# Antibody recognition of a DUF1330 domain-containing protein

Target, a DUF1330 domain-containing protein from Actinomycetes: MTVRLCALLWPHDGKDTELRRYEDAVLPLLTEHGGTLVARETVTRTSPDDPLEIHVLEFRDQAGLDGYLTDPRRLALEDDRVRAIARSQVLRLRA

Starting Fv, numbered sequentially along VH and along VL: VH: QVQLVQSGSELKKPGASVKVSCKASEYTLTDFNINWVKQAPGQGFEWMGWIKQLFNARTYAQGFTGRFVFSLDTSVSTAYLQISSLKAEDTATYYCANRPKSALFYWGQGTTVTVSS VL: DVVMTQTPPSLPVNPGEPASISCRSSQSLLLSDGISYLHWYLQKPGQSPQLLIYKASDRASGVPDRFSGSGSGTDFTLKISWVEAEDVGVYFCSQGINYYITFGGGTKLEIK

Modelled complex:
């Protein structure tokens, strides 16, 4: 079963570059887990309620998503993620 | 330093239920990640699965897809393992553990569940 | 699933002697970052497990330097350069490359 996701990402104050750097490092791992970055959009923020980035991700199956979330190379960057990203919201999309 | 404190050991009859708690200290709420591990008496470790706040993810190992439920209450930084319809084979020590950097760095003290008629 | 095979299952040693424990995985644990994600734990009698070595060779905080890990890919070794009485317990390896965790069968270290 294909898994489609929309991720909304909010940086900590002053951490826009760090958020982008973290995502630049982890998004390439998608392909090793049967995942695809369908879209990566940067939002022109007009309030702190707006996310900085919006990603549409697609995985061939749930095991792919689980593998991405637990990839040791991604987990090694967890401190960077926590320092850069204040909030995230993930929506499941219709396949 | 993360510390995981589990609820006390339990003696149960077959067919009953048990709920084991695992409370974390000094835990970031942005990615609460708890793995559950079973150790039957005199045996090695069996990974039961995990619950992760990010993506609201919950995954059960193949042998643990039925009577086992993981849950999380982030307001009190506590993860739960519930086992229903207890069987004698559920007699074991159950550990919660946090998994930063792919390894299980921080383990709870364990909760022994004994199922006996 | 990745299968972890430990040898020996039991390891009696005299105090002050070296000890060596082998762990083999059915699949390579080496990822593209050049790191092998093999971890070692010790469960002392009556205690919960503790991490000893992660990523094949990195010692966890507070672990004495007489413990060392080596190996890459599929074959790994935990060495204790000098066994002390406090080292008694069961040693486990595990793989860390998957969302699931698999453990070796364990090696019981005993004082002769």
């Amino acid at each position: 079963m294909t898994v489609r996701l929309c991720a909304l990402l909010w940086p900590h104050d002053g951490k826009d570059t760090e958020l982008r750097r973290y995502e630049d490092a982890v998004l390439p791992l998608l392909t090793e887990h049967g995942g695809t970055l369908v879209a990566r959009e940067t939002v022109t923020r007009t309030s702190p309620d707006d996310p900085l980035e919006i990603h549409v991700l697609e995985f061939r199956d749930q095991a792919g998503l689980d593998g991405y979330l637990t990839d040791p190379r991604r987990l090694a960057l967890e401190d960077d993620r926590v320092r850069a990203i204040a909030r995230s919201q993930v929506l499941r999309l219709r396949a | 330093q993360v510390q995981l404190v589990q609820s006390g050991s339990e003696l149960k009859k077959p067919g009953a239920s048990v709920k084991v708690s695992c409370k974390a200290s000094e835990y970031t709420l942005t990615d609460f990640n708890i793995n559950w591990v079973k150790q039957a008496p005199g045996q090695g470790f069996e990974w039961m699965g995990w619950i992760k706040q990010l993506f609201n993810a919950r995954t059960y190992a193949q042998g643990f897809t039925g009577r086992f439920v993981f849950s999380l209450d982030t307001s009190v930084s506590t993860a739960y393992l519930q086992i229903s319809s207890l069987k004698a084979e559920d007699t074991a020590t159950y550990y919660c553990a946090n998994r930063p950097k792919s390894a299980l760095f921080y383990w709870g003290q364990g909760t022994t569940v004994t199922v006996s008629s | 699933d990745v299968v972890m095979t430990q040898t020996p299952p039991s390891l009696p040693v005299n105090p002050g002697e070296p000890a060596s424990i082998s762990c083999r995985s059915s699949q390579s644990l080496l990822l593209s970052d050049g790191i092998s994600y093999l971890h070692w734990y010790l469960q002392k009698p009556g205690q919960s497990p503790q991490l000893l070595i992660y990523k094949a060779s990195d010692r966890a905080s507070g672990v004495p330097d007489r413990f060392s890990g080596s190996g890459s890919g599929t074959d790994f070794t935990l060495k204790i350069s000098w066994v002390e009485a406090e080292d008694v317990g069961v040693y486990f390896c595990s793989q860390g490359i998957n969302y699931y965790i698999t453990f070796g069968g364990g090696t019981k270290l005993e004082i002769k």

All structures and binding outcomes here are computed predictions, not measurements.

## Round 1: VL Leu31Tyr/Asp33Trp

In CDR-L1, Leu31 rests against the target's helical Pro72 and Arg73, and Asp33 against Arg73. The Leu31Tyr/Asp33Trp variant shows much poorer predicted binding and is dropped. It has no reliable pose. Two aromatic rings may crowd this patch, and a negative charge beside the arginine is lost.

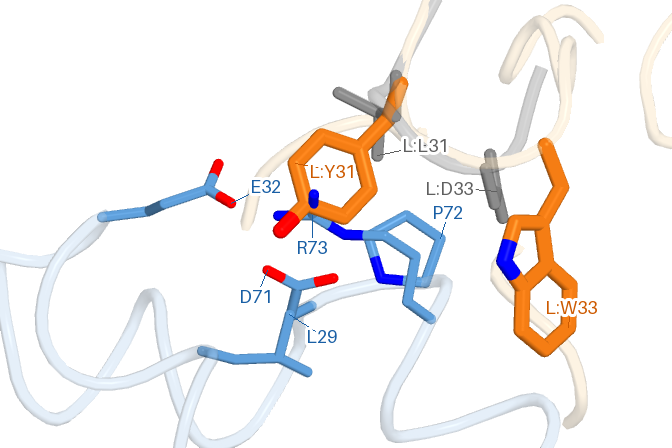
VL Leu31Tyr/Asp33Trp on the earlier pose near target Pro72 and Arg73, with old side chains gray, new ones orange and target residues blue. These views use one predicted model apiece and draw its polar contacts as dashes; some don't hold up in repeat predictions, and the text doesn't count them.

## Round 2: VL Ser32Glu/Ile97Trp

VL Ser32 hydrogen-bonds to target Arg73, while Ile97 in CDR-L3 grazes target Pro72. Per the model, the pair probably lowers affinity sharply, so the starting design remains the incumbent. No dependable complex emerges. Glutamate could in principle pair with arginine, but either larger side chain may fit badly.

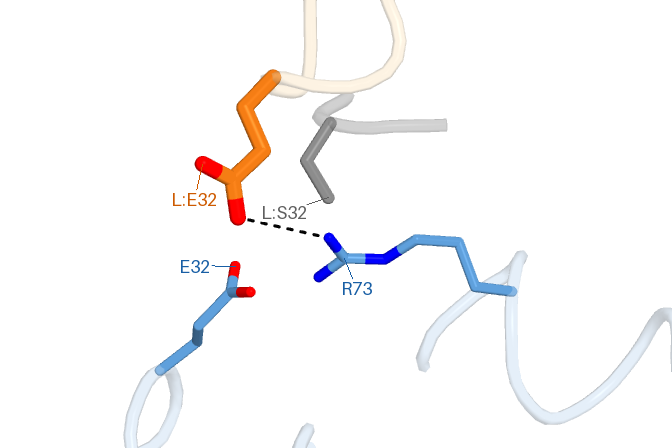
VL Ser32Glu with target Glu32 and Arg73.

## Round 3: VH Ala57Ser/Ser102Pro

Ala57 in CDR-H2 brushes target Leu69, and Ser102 in CDR-H3 lies against target Pro72. Relative to the incumbent, these mutations greatly strengthen the predicted association, and both are carried forward.

The pose shifts. Ser57 meets target Gln62 and hydrogen-bonds to Asp66, which loses its bond to VH Thr59. Pro102 covers target Leu75 and Ala76, and VH Leu54 reaches target Val90. Proline plausibly stiffens the loop while offering a nonpolar ring to nonpolar neighbors, though the two contributions cannot be separated.

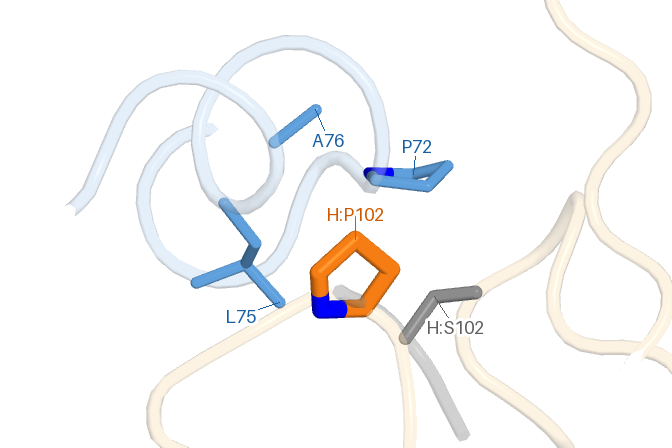
VH Ser102Pro with target Pro72, Leu75 and Ala76.

## Round 4: VH Leu54Gly

Leu54 in CDR-H2 contacts Val90 on a target strand. The Leu54Gly variant shows poorer predicted binding and is set aside. Glycine makes no lasting contact, and neighboring VH Phe55 rearranges its packing. Lost hydrophobic burial and a looser loop are likely costs.

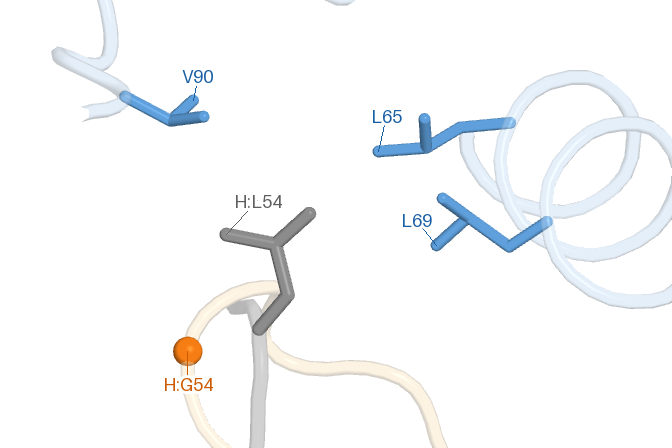
VH Leu54Gly with target Leu65, Leu69 and Val90.

## Round 5: VH Arg99Val and VL Asp33Lys

Arg99 in CDR-H3 leans on target Leu75, and VL Asp33 on target Arg73. Per the model, the combination probably reduces affinity severely, and the incumbent stands. The pose becomes uncertain. Lysine may repel Arg73, or valine may fall short of Leu75.

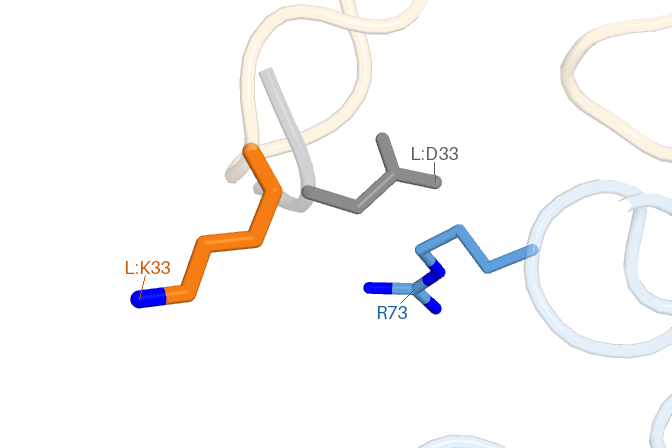
VL Asp33Lys on the earlier pose beside target Arg73.

## Round 6: VH Asp31Gly and VL Asp33Glu

Asp31 in CDR-H1 now only skims target Arg81, while VL Asp33 adjoins target Arg73. Relative to the incumbent, the pair greatly weakens the predicted association and is discarded. No convincing pose is found. Glutamate preserves the charge, so its extra length or the flexibility of glycine may be responsible.

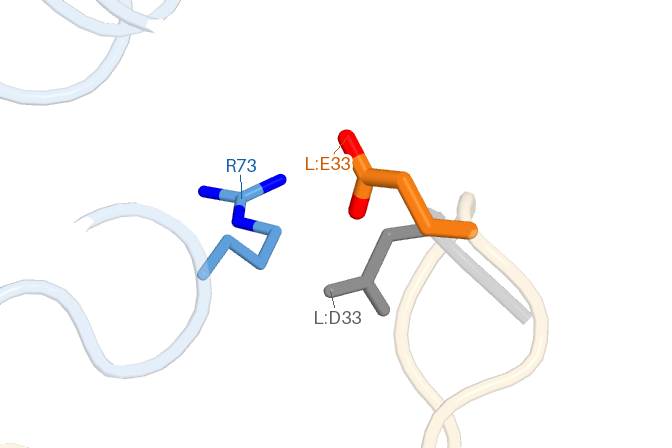
VL Asp33Glu on the earlier pose beside target Arg73.

## Round 7: VH Asn33Leu/Phe55Tyr

Asn33 in CDR-H1 has no persistent partner, whereas Phe55 in CDR-H2 touches target Val3, Leu5, Gln62, Leu65 and Arg92. The Asn33Leu/Phe55Tyr variant shows better predicted binding and becomes the incumbent.

Leu33 reaches target Thr70 and Leu75. Tyr55 settles among target Leu5, Leu65, Leu69 and Val90, with a backbone hydrogen bond to Arg92. VH Thr59 regains its bond to target Asp66, although VL Tyr37 loses a bond to the backbone of target Pro72. Added hydrophobic contact at position 33 and a well-seated ring at 55 could each help.

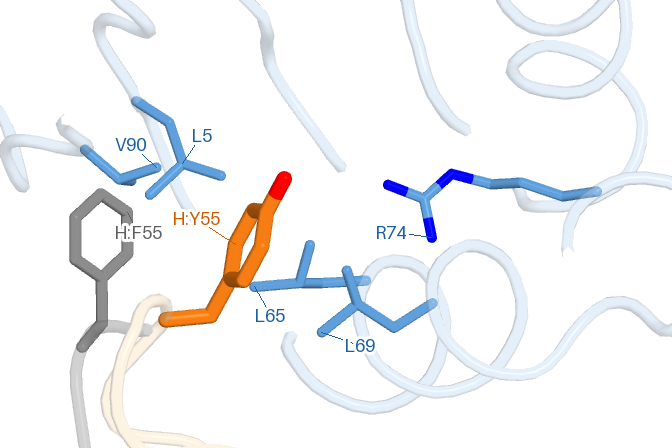
VH Phe55Tyr, with the old binder laid onto the new pose, near target Leu5, Leu65, Leu69, Arg74 and Val90.

## Round 8: VH Leu54Val/Arg99His

VH Leu54 spans target Ser88 and Val90, and Arg99 contacts target Leu75. Per the model, the pair probably lowers affinity, so neither mutation is kept. Val54 retains only Val90, while His99 still meets Leu75. Shorter reach may matter, as may a new approach of VH Lys52 to the similarly charged target Arg81.

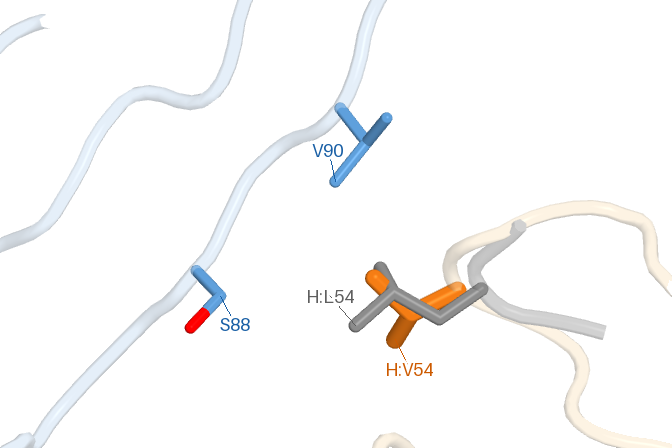
VH Leu54Val with target Ser88 and Val90.

## Round 9: VH Ser57Val/Arg99Met

VH Ser57 hydrogen-bonds to target Gln62, and Arg99 rests on target Leu75. Relative to the incumbent, these mutations weaken the predicted association and are dropped. Val57 makes only glancing contacts. Met99 touches target Thr70 and Leu75, but VH Leu33 loses Thr70. The missing hydrogen bond or positive charge could explain the decline.

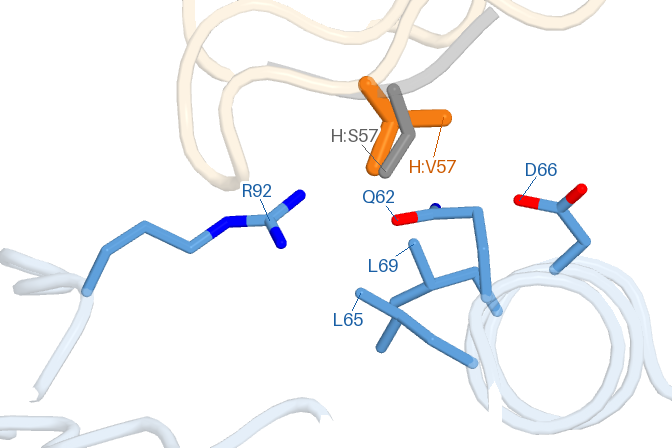
VH Ser57Val with target Gln62, Leu65, Asp66, Leu69 and Arg92.

## Round 10: VL Leu31Gly

VL Leu31 still covers target Pro72 and Arg73. The Leu31Gly variant shows far poorer predicted binding and is not retained. This mutation alone leaves the pose unresolved, suggesting that the leucine anchors CDR-L1 against the helix.

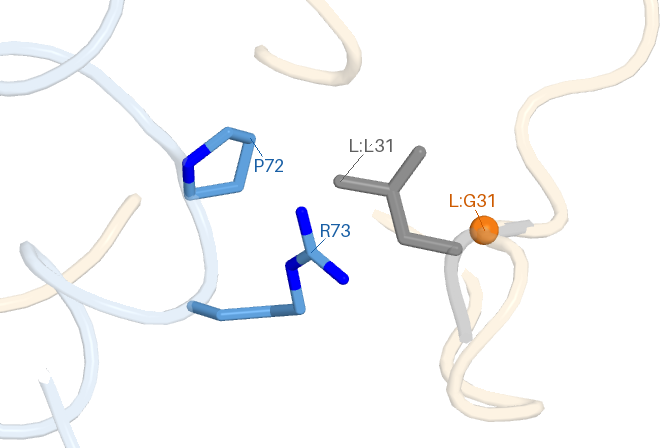
VL Leu31Gly with target Pro72 and Arg73.

## Round 11: VL Leu31Phe

The same leucine, against target Pro72 and Arg73, becomes phenylalanine. Per the model, this probably lowers affinity steeply, and leucine stays. Again no trustworthy pose forms. Taken with glycine and tyrosine, the result suggests that the site needs leucine's size and shape as well as its hydrophobicity.

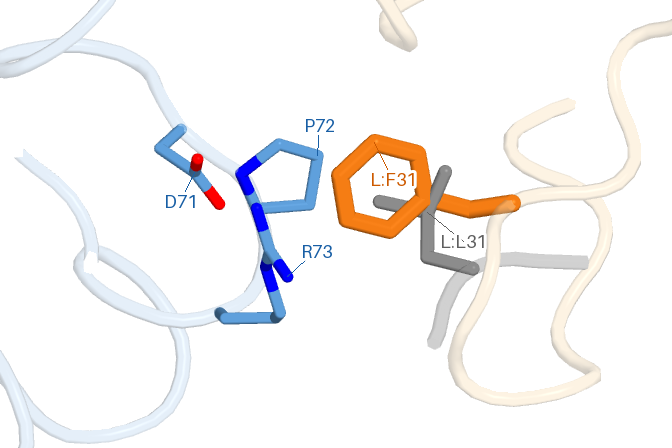
VL Leu31Phe with target Asp71, Pro72 and Arg73.

## Round 12: VH Tyr55Met and VL Ile97Phe

VH Tyr55 sits among target Leu5, Leu65, Leu69 and Val90, while VL Ile97 lightly touches target Pro72. Relative to the incumbent, the pair greatly weakens the predicted association and is set aside. The complex cannot be placed reliably. Flexible methionine may replace the ring poorly, or position 97 may lack room for an aromatic group.

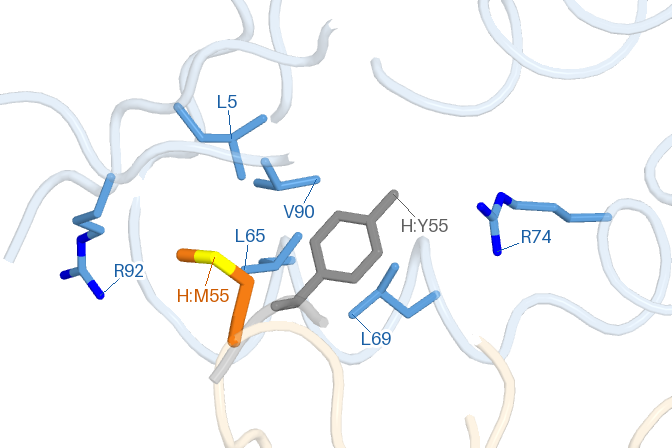
VH Tyr55Met with target Leu5, Leu65, Leu69, Arg74, Val90 and Arg92.

## Round 13: VH Leu54Phe/Tyr55Ile

VH Leu54 contacts target Ser88 and Val90, and Tyr55 occupies the leucine cluster while its backbone bonds to target Arg92. The Leu54Phe/Tyr55Ile variant shows much poorer predicted binding, leaving the incumbent in place. Phe54 adds target Gln89, but Ile55 loses Leu5 and the Arg92 bond. A ring at 54 apparently cannot substitute for one at 55.

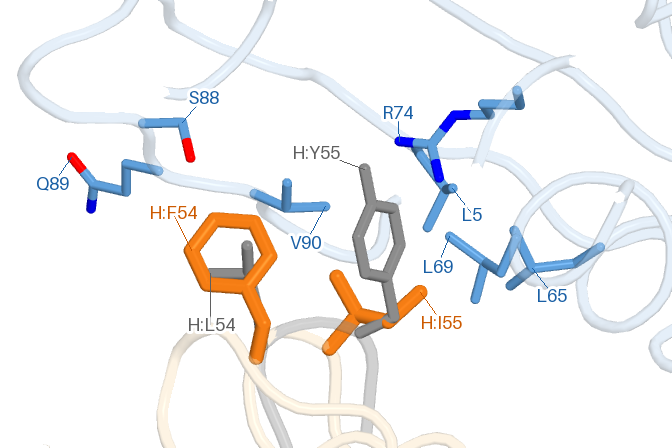
VH Leu54Phe/Tyr55Ile with target Leu5, Leu65, Leu69, Ser88, Gln89 and Val90.

## Round 14: VH Lys52Phe

Lys52 in CDR-H2 lies against target Leu69. Per the model, Lys52Phe probably boosts affinity, and the variant becomes the incumbent. Phe52 keeps the same partner, while VH Asp31 gains a backbone hydrogen bond to target Arg81 and VH Phe32 meets target Glu78. An uncharged ring likely suits the leucine better than a charged side chain does.

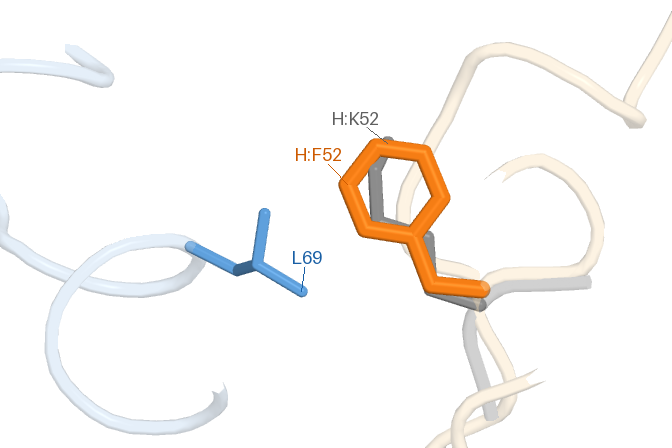
VH Lys52Phe with target Leu69.

## Round 15: VH Arg99Lys/Lys101Leu

In CDR-H3, Arg99 contacts target Leu75, and Lys101 forms a salt bridge with target Asp79. Relative to the incumbent, the pair weakens the predicted association and is dropped. Lys99 preserves its contact, but Leu101 merely skirts target Leu75, Glu78 and Asp79. The broken salt bridge is a plausible cause, though lysine at 99 may contribute.

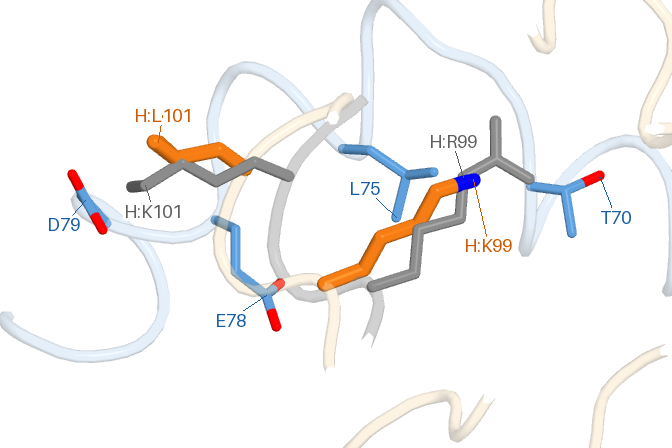
VH Arg99Lys/Lys101Leu with target Thr70, Leu75, Glu78 and Asp79.

## Round 16: VH Tyr55Ser/Ser57Asn

In the incumbent, VH Tyr55 contacts target Leu5, Leu69 and Val90 and hydrogen-bonds to Arg74 and, through the backbone, Arg92. VH Ser57 bonds to target Gln62 and Asp66. The Tyr55Ser/Ser57Asn variant shows far poorer predicted binding and is discarded. Asn57 keeps the Asp66 bond, but Ser55 hardly reaches the target, and several CDR-H1 contacts lapse. The vacated hydrophobic site is the likelier cause.

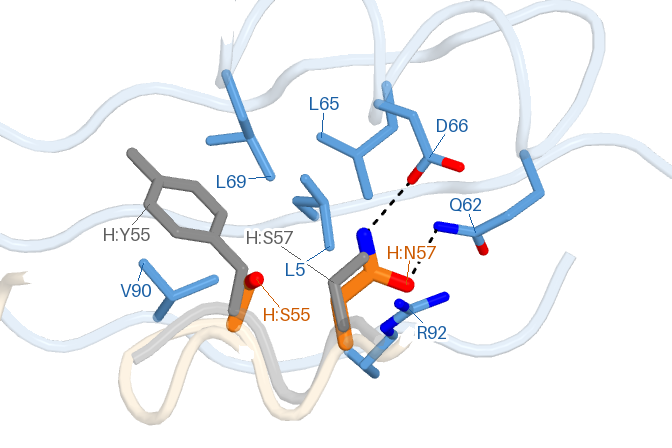
VH Tyr55Ser/Ser57Asn with target Leu5, Gln62, Leu65, Asp66, Leu69, Val90 and Arg92.

## Round 17: VH Ser57Glu

VH Ser57, bonded to target Gln62 and Asp66, becomes glutamate. Per the model, this probably leaves affinity about the same, so serine stays. Glu57 keeps the Gln62 bond and gains a salt bridge with target Arg92, but trades the Asp66 bond for a close approach of like charges. These effects may cancel.

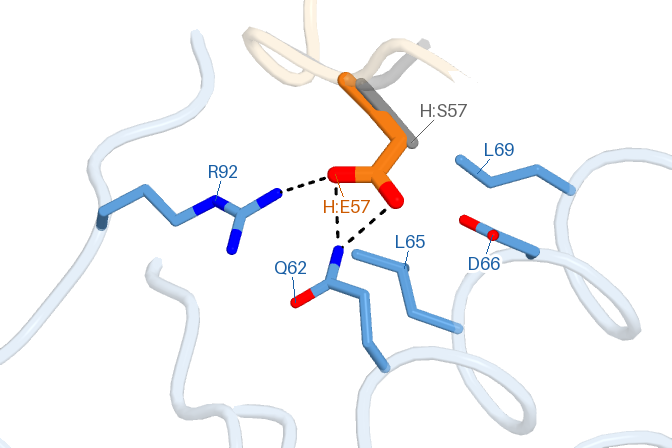
VH Ser57Glu with target Gln62, Leu65, Asp66, Leu69 and Arg92.

## What the target asks of a binder

The best design is the round 14 incumbent, carrying VH Asn33Leu/Lys52Phe/Phe55Tyr/Ala57Ser/Ser102Pro. It has a confidently modelled interface and far stronger predicted binding than the starting Fv.

Final sequence: VH: QVQLVQSGSELKKPGASVKVSCKASEYTLTDFLINWVKQAPGQGFEWMGWIFQLYNSRTYAQGFTGRFVFSLDTSVSTAYLQISSLKAEDTATYYCANRPKPALFYWGQGTTVTVSS VL: DVVMTQTPPSLPVNPGEPASISCRSSQSLLLSDGISYLHWYLQKPGQSPQLLIYKASDRASGVPDRFSGSGSGTDFTLKISWVEAEDVGVYFCSQGINYYITFGGGTKLEIK

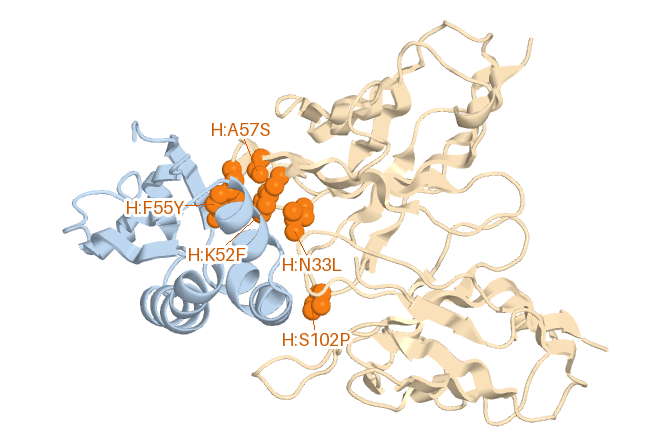
The final complex, with the target pale blue, the binder pale orange and side chains that differ from the start as orange spheres.

The predictions favor hydrophobic coverage where the target's helix and strands meet: phenylalanine at VH 52 against target Leu69, leucine at VH 54 against Val90, and an aromatic ring at VH 55 among Leu5, Leu69 and Val90. VH Leu33 and Pro102 extend this coverage to target Leu75, although each arrives with a second mutation.

Around this core they favor polar partners: serine or glutamate at VH 57 for target Gln62, VH Thr59 for Asp66 and VH Lys101 for Asp79. At target Pro72 and Arg73, they favor keeping VL Leu31, Ser32 and Asp33.

The clearest changes to avoid are glycine or phenylalanine at VL 31 and glycine at VH 54, each tested alone. On evidence from paired mutations only, the predictions also disfavor removing the ring at VH 55, replacing VH Arg99, altering VL Ser32 or Asp33, and placing an aromatic residue at VL 97.